Interviewer: What is the target, and where does the binder sit?

Designer: It is an archaeal HEPN domain-containing protein. A 78-residue minibinder lies against a mostly helical site rich in aromatic side chains. All structures and effects on binding here are computed estimates, not measurements.

Interviewer: The target sequence is: MNEYYLKQLLNSNSKLNDKITEFIKEKIIVKQEVDINEIKGHIEKSEHNLNFIKDTLKQGYSDWAITGCYYAMYQAVLALILKKGYSSKNHDATLCILIKEYYKKGIEQEDVELMNKFFVDYQNLLFYIQAKNKREDATYSSNYKYDYKTVENLRIKAILFVNKAKEILK

The starting binder is: GVTKKEIDDAEAEAKSMTRSERHKAIDEVFAAAKKTLKEEREVAKKGPDTPEGKKRFKKLRRIMDLLLVFLPFLIFFL

Modelled complex:
Amino acid sequence: MNEYYLKQLLNSNSKLNDKITEFIKEKIIVKQEVDINEIKGHIEKSEHNLNFIKDTLKQGYSDWAITGCYYAMYQAVLALILKKGYSSKNHDATLCILIKEYYKKGIEQEDVELMNKFFVDYQNLLFYIQAKNKREDATYSSNYKYDYKTVENLRIKAILFVNKAKEILK
Amino acid sequence: GVTKKEIDDAEAEAKSMTRSERHKAIDEVFAAAKKTLKEEREVAKKGPDTPEGKKRFKKLRRIMDLLLVFLPFLIFFL
């Protein structure tokens, strides 16, 4: 999601509610019965991904680590919004419900911005993988290499995010 | 590395799936990647410098690249 638009949603209940209403009409956001086992399943996936990311980073797969951090946080947020009786089909809708139900109730602006930043970085990886063309002899293996310290810091932030979600769910 | 055709095929496959199929495929991609990383560590232990070891490393890294190409499309189309 664009950072300017995300700030508008954080600062305007009217814009947030209008967007949520639109997603509900499109069936991107769906009301669902709360299932405690499904909530636990999302958290388990989140934690398994965080453990896997440590191994990928040690073996030099920093692009895997970035993708895994996003997916781990996404799974944790799916657990949070399901606790409120919602499921969501995409990142933007998921962020909208996270803001509506949890902003300043355990989730801070910085948490929302972190998840969105990982999604933007993930989209940039997708565009690079599509290779915008170019490079007929170019293979995927590329310019999204991050140094170990940068990715380790991002992994720690993802762990803290997931732990915050687990505390909220208690 | 991963060719343009392989990227296009991965996108088309992910797009043709249902949401439930994409969730299952994501789990399978992570499981396959975990297995591939374990095998890469085993090759590193036994003799990475032989012609066979070097060839095996290249194959395993290509598998990791193919899996990573597929994963973003699966997640994006959820």

We begin with R61G and L67A. Binder Arg61 rests on target Tyr61, and binder Leu67 on target Trp64. Do these mutations weaken or strengthen binding?

Designer: They weaken predicted binding. Gly61 hardly reaches target Tyr61, and although Ala67 still meets Trp64, binder Met64 loses its backbone hydrogen bond to that residue. Smaller side chains probably cover the two rings less well.

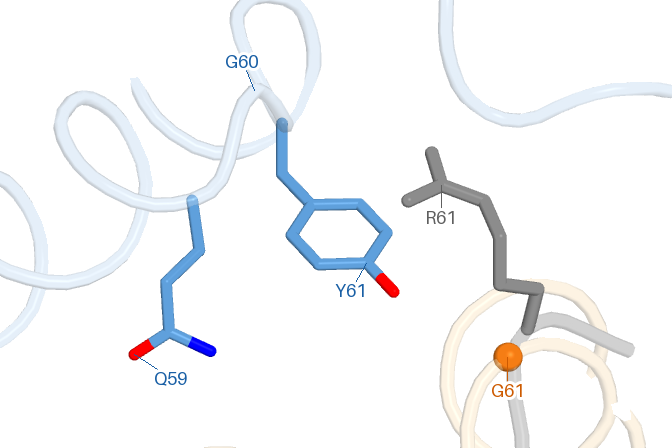
R61G near target Gln59 and Tyr61, with the old side chain gray, the new residue orange and the target blue. Dashes in these pictures mark polar contacts in a single prediction; the description keeps to bonds found in a majority of the models.

Interviewer: Binder Gly1 only grazes target Thr139. How does G1S affect recognition?

Designer: Predicted recognition looks essentially the same. Ser1 settles against Thr139, but this contact at the chain's tip seems to add little, so the start remains the current lead.

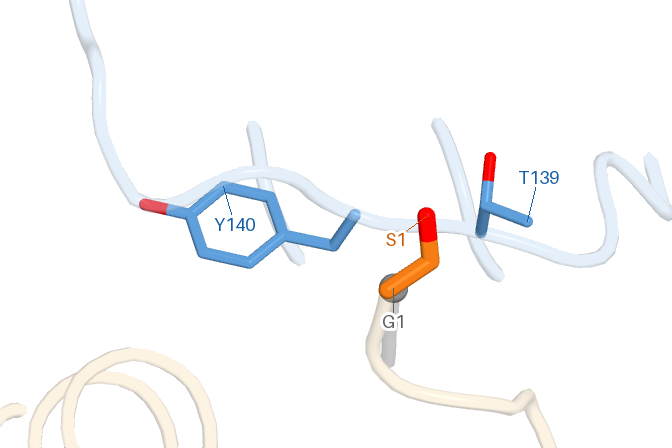
G1S beside target Thr139 and Tyr140.

Interviewer: Binder His23 skims target Tyr71, while binder Phe76 touches target Leu126 and makes a backbone hydrogen bond to Tyr122. Is binding gained or reduced with H23F and F76K?

Designer: Gained, by a large predicted margin, and both enter the current lead. Phe23 lies against target Tyr71 and Leu78, while Lys76 keeps the old contacts. Phenylalanine plausibly fills a hydrophobic patch, and lysine's long stem can still pack, but their contributions are not separated.

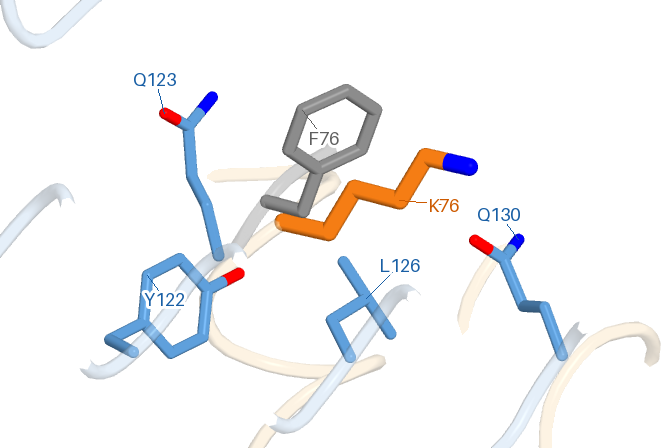
F76K with target Tyr122, Leu126 and Gln130.

Interviewer: Binder Ile75 nestles among target Tyr70, Tyr71 and Tyr122. Can I75N out-bind the current lead?

Designer: No, it is predicted to fall short. Asn75 keeps only target Tyr71, and binder Phe23 loses contact with that ring. A polar amide probably suits this aromatic cluster less than a branched hydrocarbon does.

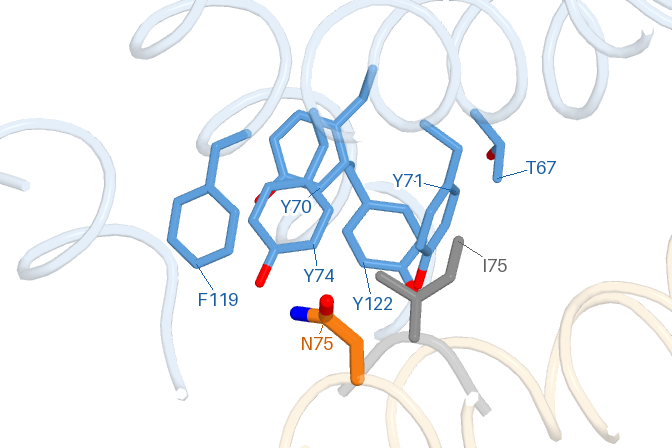
I75N among target Tyr70, Tyr71 and Tyr122.

Interviewer: Binder Leu37 touches target Phe52, Asp55, Thr56, Gln59 and Tyr61, and binder Met64 spans target Tyr61 and Trp64. Where does a variant with L37N and M64V stand?

Designer: Far behind the current lead in predicted binding. Asn37 retains only Gln59, and Val64 loses both packing and a backbone hydrogen bond with Trp64. Together they probably leave this aromatic patch poorly covered.

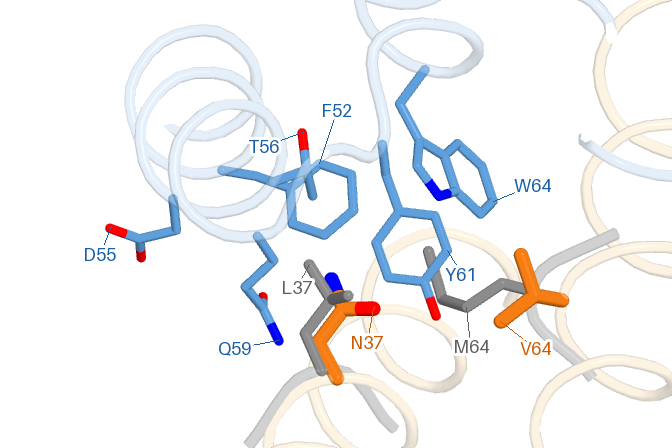
L37N and M64V with target Phe52, Gln59, Tyr61 and Trp64.

Interviewer: Binder Ala33 meets target Phe52 and Trp64, binder Asp65 hydrogen-bonds to target Ser142, and binder Lys76 leans on target Leu126. Characterise the effect of A33M, D65G and K76A.

Designer: Unfavourable: modelled binding suffers. Met33 gains no partners, Gly65 gives up the Ser142 bonds, and Ala76 no longer reaches Leu126. Binder Val2 also lets go of target Tyr140. Either these losses or crowding at position 33 could be responsible.

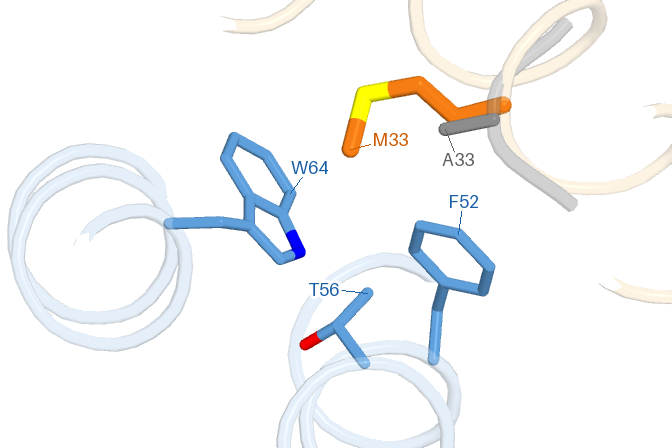
A33M beside target Phe52, Thr56 and Trp64.

Interviewer: Binder Val2 contacts target Tyr140, binder Leu71 target Trp64 and Thr67, and binder Pro72 target Tyr122 and Leu126. Do V2L, L71Y and P72I weaken or strengthen binding?

Designer: They strengthen it in the prediction, and all three carry forward. Leu2 keeps the same contacts. The binder's new Tyr71 hydrogen-bonds to target Asn49 and adds target Gly68 and Tyr71, while Ile72 extends to target Ile129. Replacing proline may also steady the helix, though this round cannot assign credit.

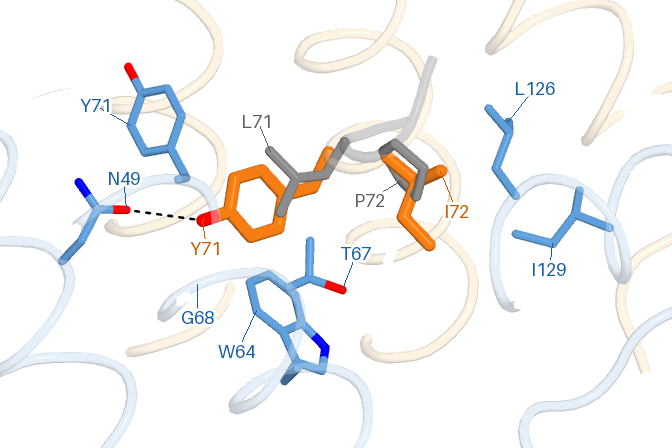
P72I and L71Y with target Asn49, Trp64, Tyr71, Leu126 and Ile129.

Interviewer: Binder Met64 covers target Tyr61 and Trp64, binder Tyr71 bonds to target Asn49, and binder Leu78 touches target Tyr71. What do M64Y, Y71F and L78F do to recognition?

Designer: Predicted recognition suffers. Phe78 adds target Tyr74, but Phe71 cannot bond to Asn49, and binder positions 64 and 37 lose backbone hydrogen bonds to target Trp64 and Gln59. The bulkier Tyr64 may shift the local fit, although it is not tested alone.

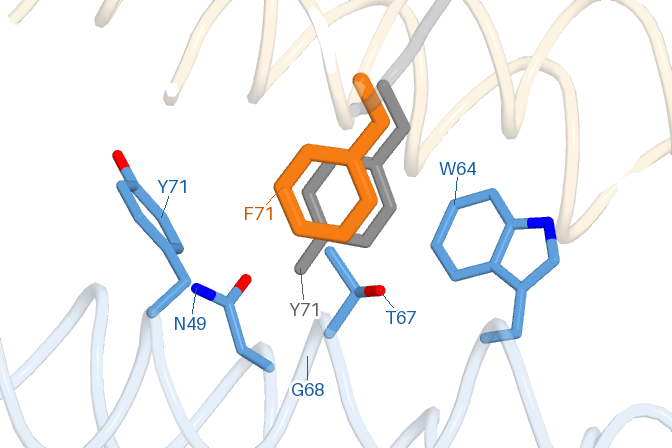
Y71F near target Asn49, Trp64 and Tyr71.

Interviewer: Binder Leu2 rests on target Tyr140, and their backbones share a hydrogen bond. Is binding gained or reduced with L2V?

Designer: Neither; it is predicted to be unchanged. Valine preserves both interactions, so leucine's extra carbon appears dispensable. The current lead keeps Leu2.

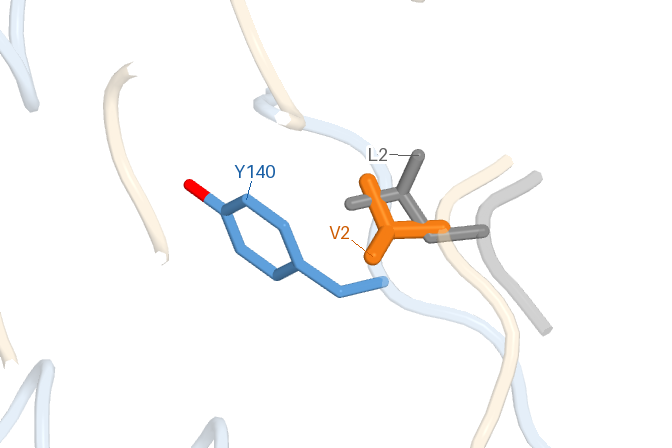
L2V beside target Tyr140.

Interviewer: Binder Phe23 and Ile26 both meet target Tyr71, and binder Glu40 hydrogen-bonds to target Gln59 and Tyr61. Can a variant with F23V, I26A and E40Y out-bind the current lead?

Designer: No, its computed binding falls far short. All three new residues make only glancing contact, and binder Leu37 and Arg41 lose their bonds to Gln59. Uncovering target Tyr71 while disrupting that polar network probably explains the drop.

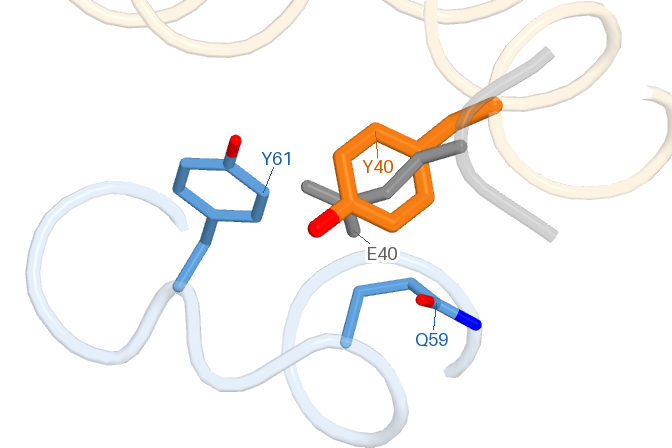
E40Y near target Gln59 and Tyr61.

Interviewer: Binder Leu2 and Val69 contact target Tyr140, and binder Asp65 bonds to target Ser142. Where do L2I, D65G and V69R leave the design?

Designer: Level with the current lead in predicted binding, so they are not kept. Ile2 and Gly65 have no lasting contacts, and Arg69 lies on target Ile129 instead. The hold on this target loop seems to have some slack.

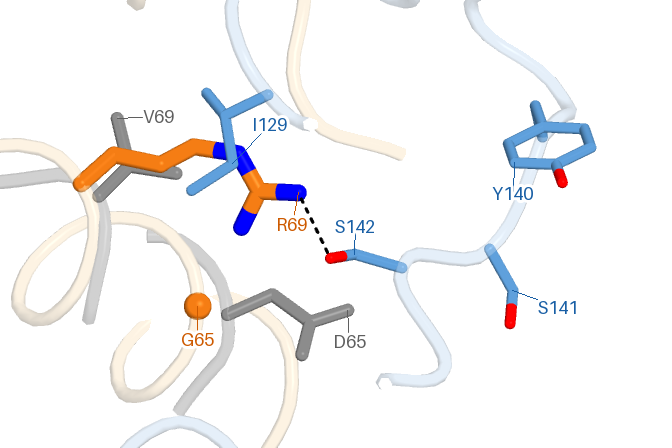
V69R and D65G with target Ile129, Tyr140 and Ser142.

Interviewer: Binder Glu40 bonds to target Gln59 and Tyr61. Characterise the effect of E40Q.

Designer: Neutral: expected binding is unaltered. Gln40 makes both hydrogen bonds, suggesting the charge is unnecessary. Glu40 stays.

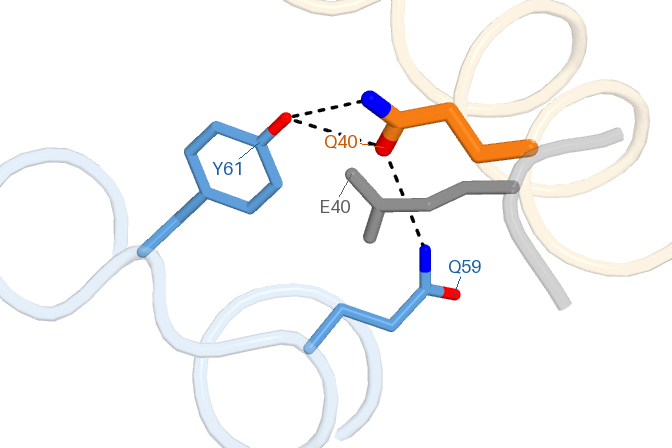
E40Q beside target Gln59 and Tyr61.

Interviewer: Binder Asp27 forms a salt bridge with target Lys45, and binder Leu67 sits on target Trp64. Do D27R and L67F weaken or strengthen binding?

Designer: Neither; predicted binding is steady, and the current lead stands. Arg27 loses the bridge, while Phe67 stays on Trp64. The bridge may be worth little, or the two mutations may offset each other.

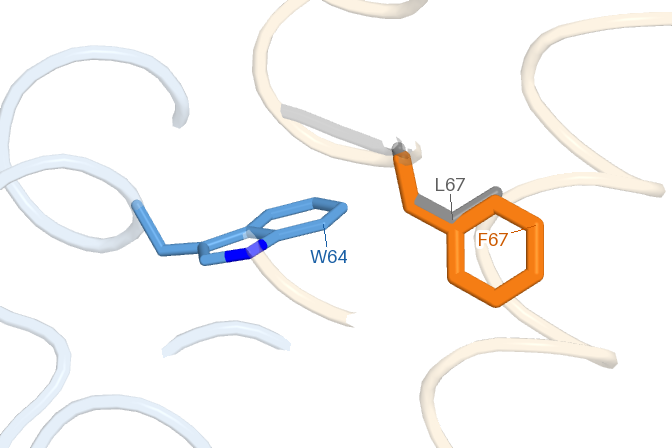
L67F beside target Trp64.

Interviewer: Binder Tyr71 bonds to target Asn49 and touches target Trp64, Thr67, Gly68 and Tyr71. How does Y71L affect recognition?

Designer: Predicted recognition improves, making this the current lead. Leu71 touches only Trp64 and Thr67, but binder Phe30 regains target Tyr71. Perhaps burying the hydroxyl costs more than its bond repays. With leucine restored and position 2 apparently indifferent to valine or leucine, P72I becomes the likeliest source of the gain in round seven.

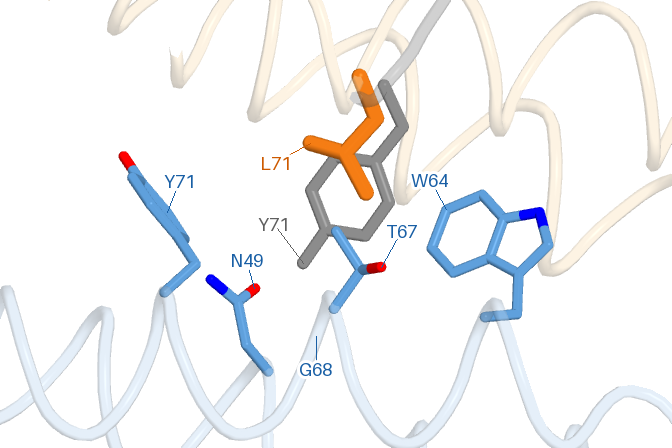
Y71L with target Asn49, Trp64, Thr67 and Tyr71.

Interviewer: Binder Leu2 holds target Tyr140, and binder Asp8 hydrogen-bonds to target Asn133. Is binding gained or reduced with L2Y and D8G?

Designer: Neither, by prediction, so both are left out. Tyr2 touches Tyr140 without the backbone bond, and Gly8 scarcely reaches Asn133. These peripheral bonds appear to contribute little.

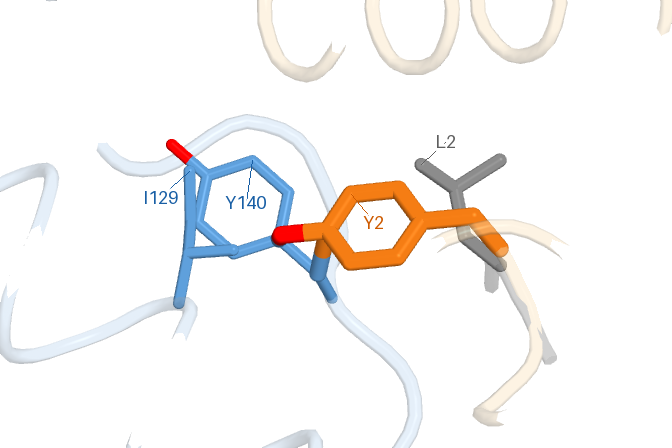
L2Y near target Ile129 and Tyr140.

Interviewer: Binder Leu2 meets target Tyr140, binder Leu71 target Trp64 and Thr67, and binder Ile72 target Tyr122, Leu126 and Ile129. Can a variant with L2V, L71F and I72L out-bind the current lead?

Designer: No, it is a predicted tie and is not adopted. Val2 keeps Tyr140, Phe71 adds target Gly68 and Tyr71, and Leu72 trades target Leu126 and Ile129 for Thr67 and Leu125. This surface seems to accept more than one hydrophobic arrangement.

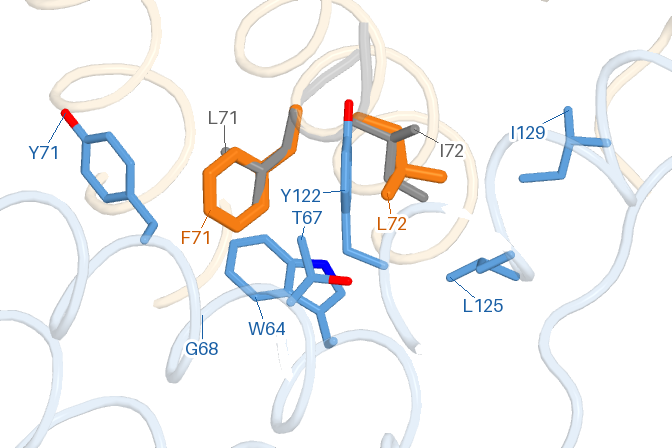
I72L and L71F among target Trp64, Thr67, Tyr71, Tyr122 and Leu125.

Interviewer: Binder Arg19 hydrogen-bonds to the backbone of target Ser88. Where does R19Q stand?

Designer: Level with the current lead in modelled binding. Gln19 finds no stable partner, so that bond is probably minor, perhaps because water can replace it. Arg19 stays.

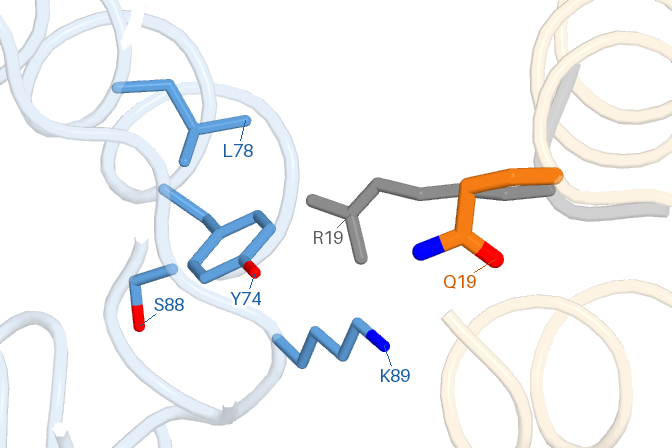
R19Q near target Ser88 and Lys89.

Interviewer: In this lead, binder Glu40 still bonds to target Gln59 and Tyr61. Characterise E40Q here.

Designer: Neutral again: predicted binding is unaltered, and Glu40 remains. The amide keeps both bonds, suggesting that reach and hydrogen bonding matter more than charge.

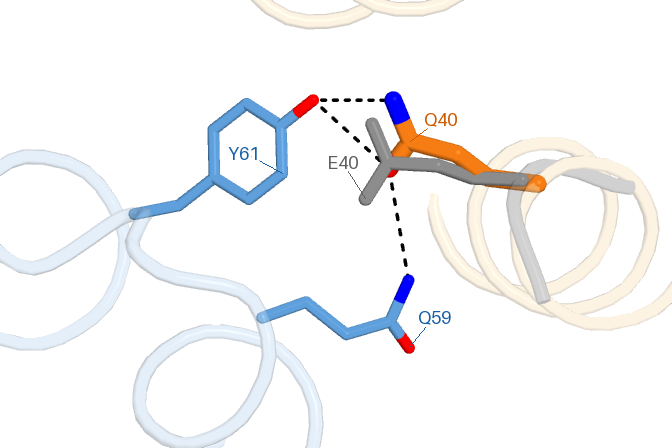
E40Q with target Gln59 and Tyr61.

Interviewer: Which design is best overall?

Designer: The lead from round fourteen, which carries V2L, H23F, P72I and F76K. It is predicted to bind far better than the start, with a confidently modelled interface.

Its sequence is: GLTKKEIDDAEAEAKSMTRSERFKAIDEVFAAAKKTLKEEREVAKKGPDTPEGKKRFKKLRRIMDLLLVFLIFLIKFL

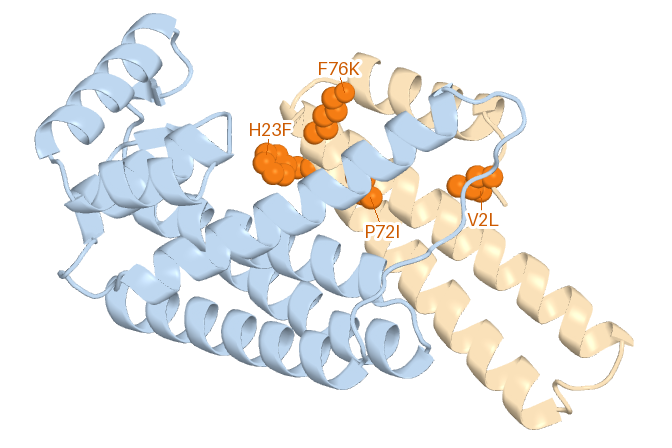
The final complex, with the target pale blue, the binder pale orange and side chains that differ from the start as orange spheres.

Interviewer: What does this target want from a binder?

Designer: The predictions favour hydrophobic cover for its aromatic residues. Binder Phe30, Leu37 and Met64 cover the patch of target Phe52, Tyr61 and Trp64, while binder Phe23, Ile26 and Ile75 surround target Tyr71. On the binder, they favour leucine over tyrosine at 71, probably isoleucine or leucine over proline at 72, and glutamate or glutamine at 40. Lys76 belongs to a favoured pair with Phe23. Binder positions 1, 2, 8 and 19 look tolerant.

They disfavour asparagine at 75 and, judging from combined mutations, a small polar residue at 37 or shrinking 23, 26, 61, 64 and 67. Overall, they favour snug nonpolar packing over an extra hydrogen bond.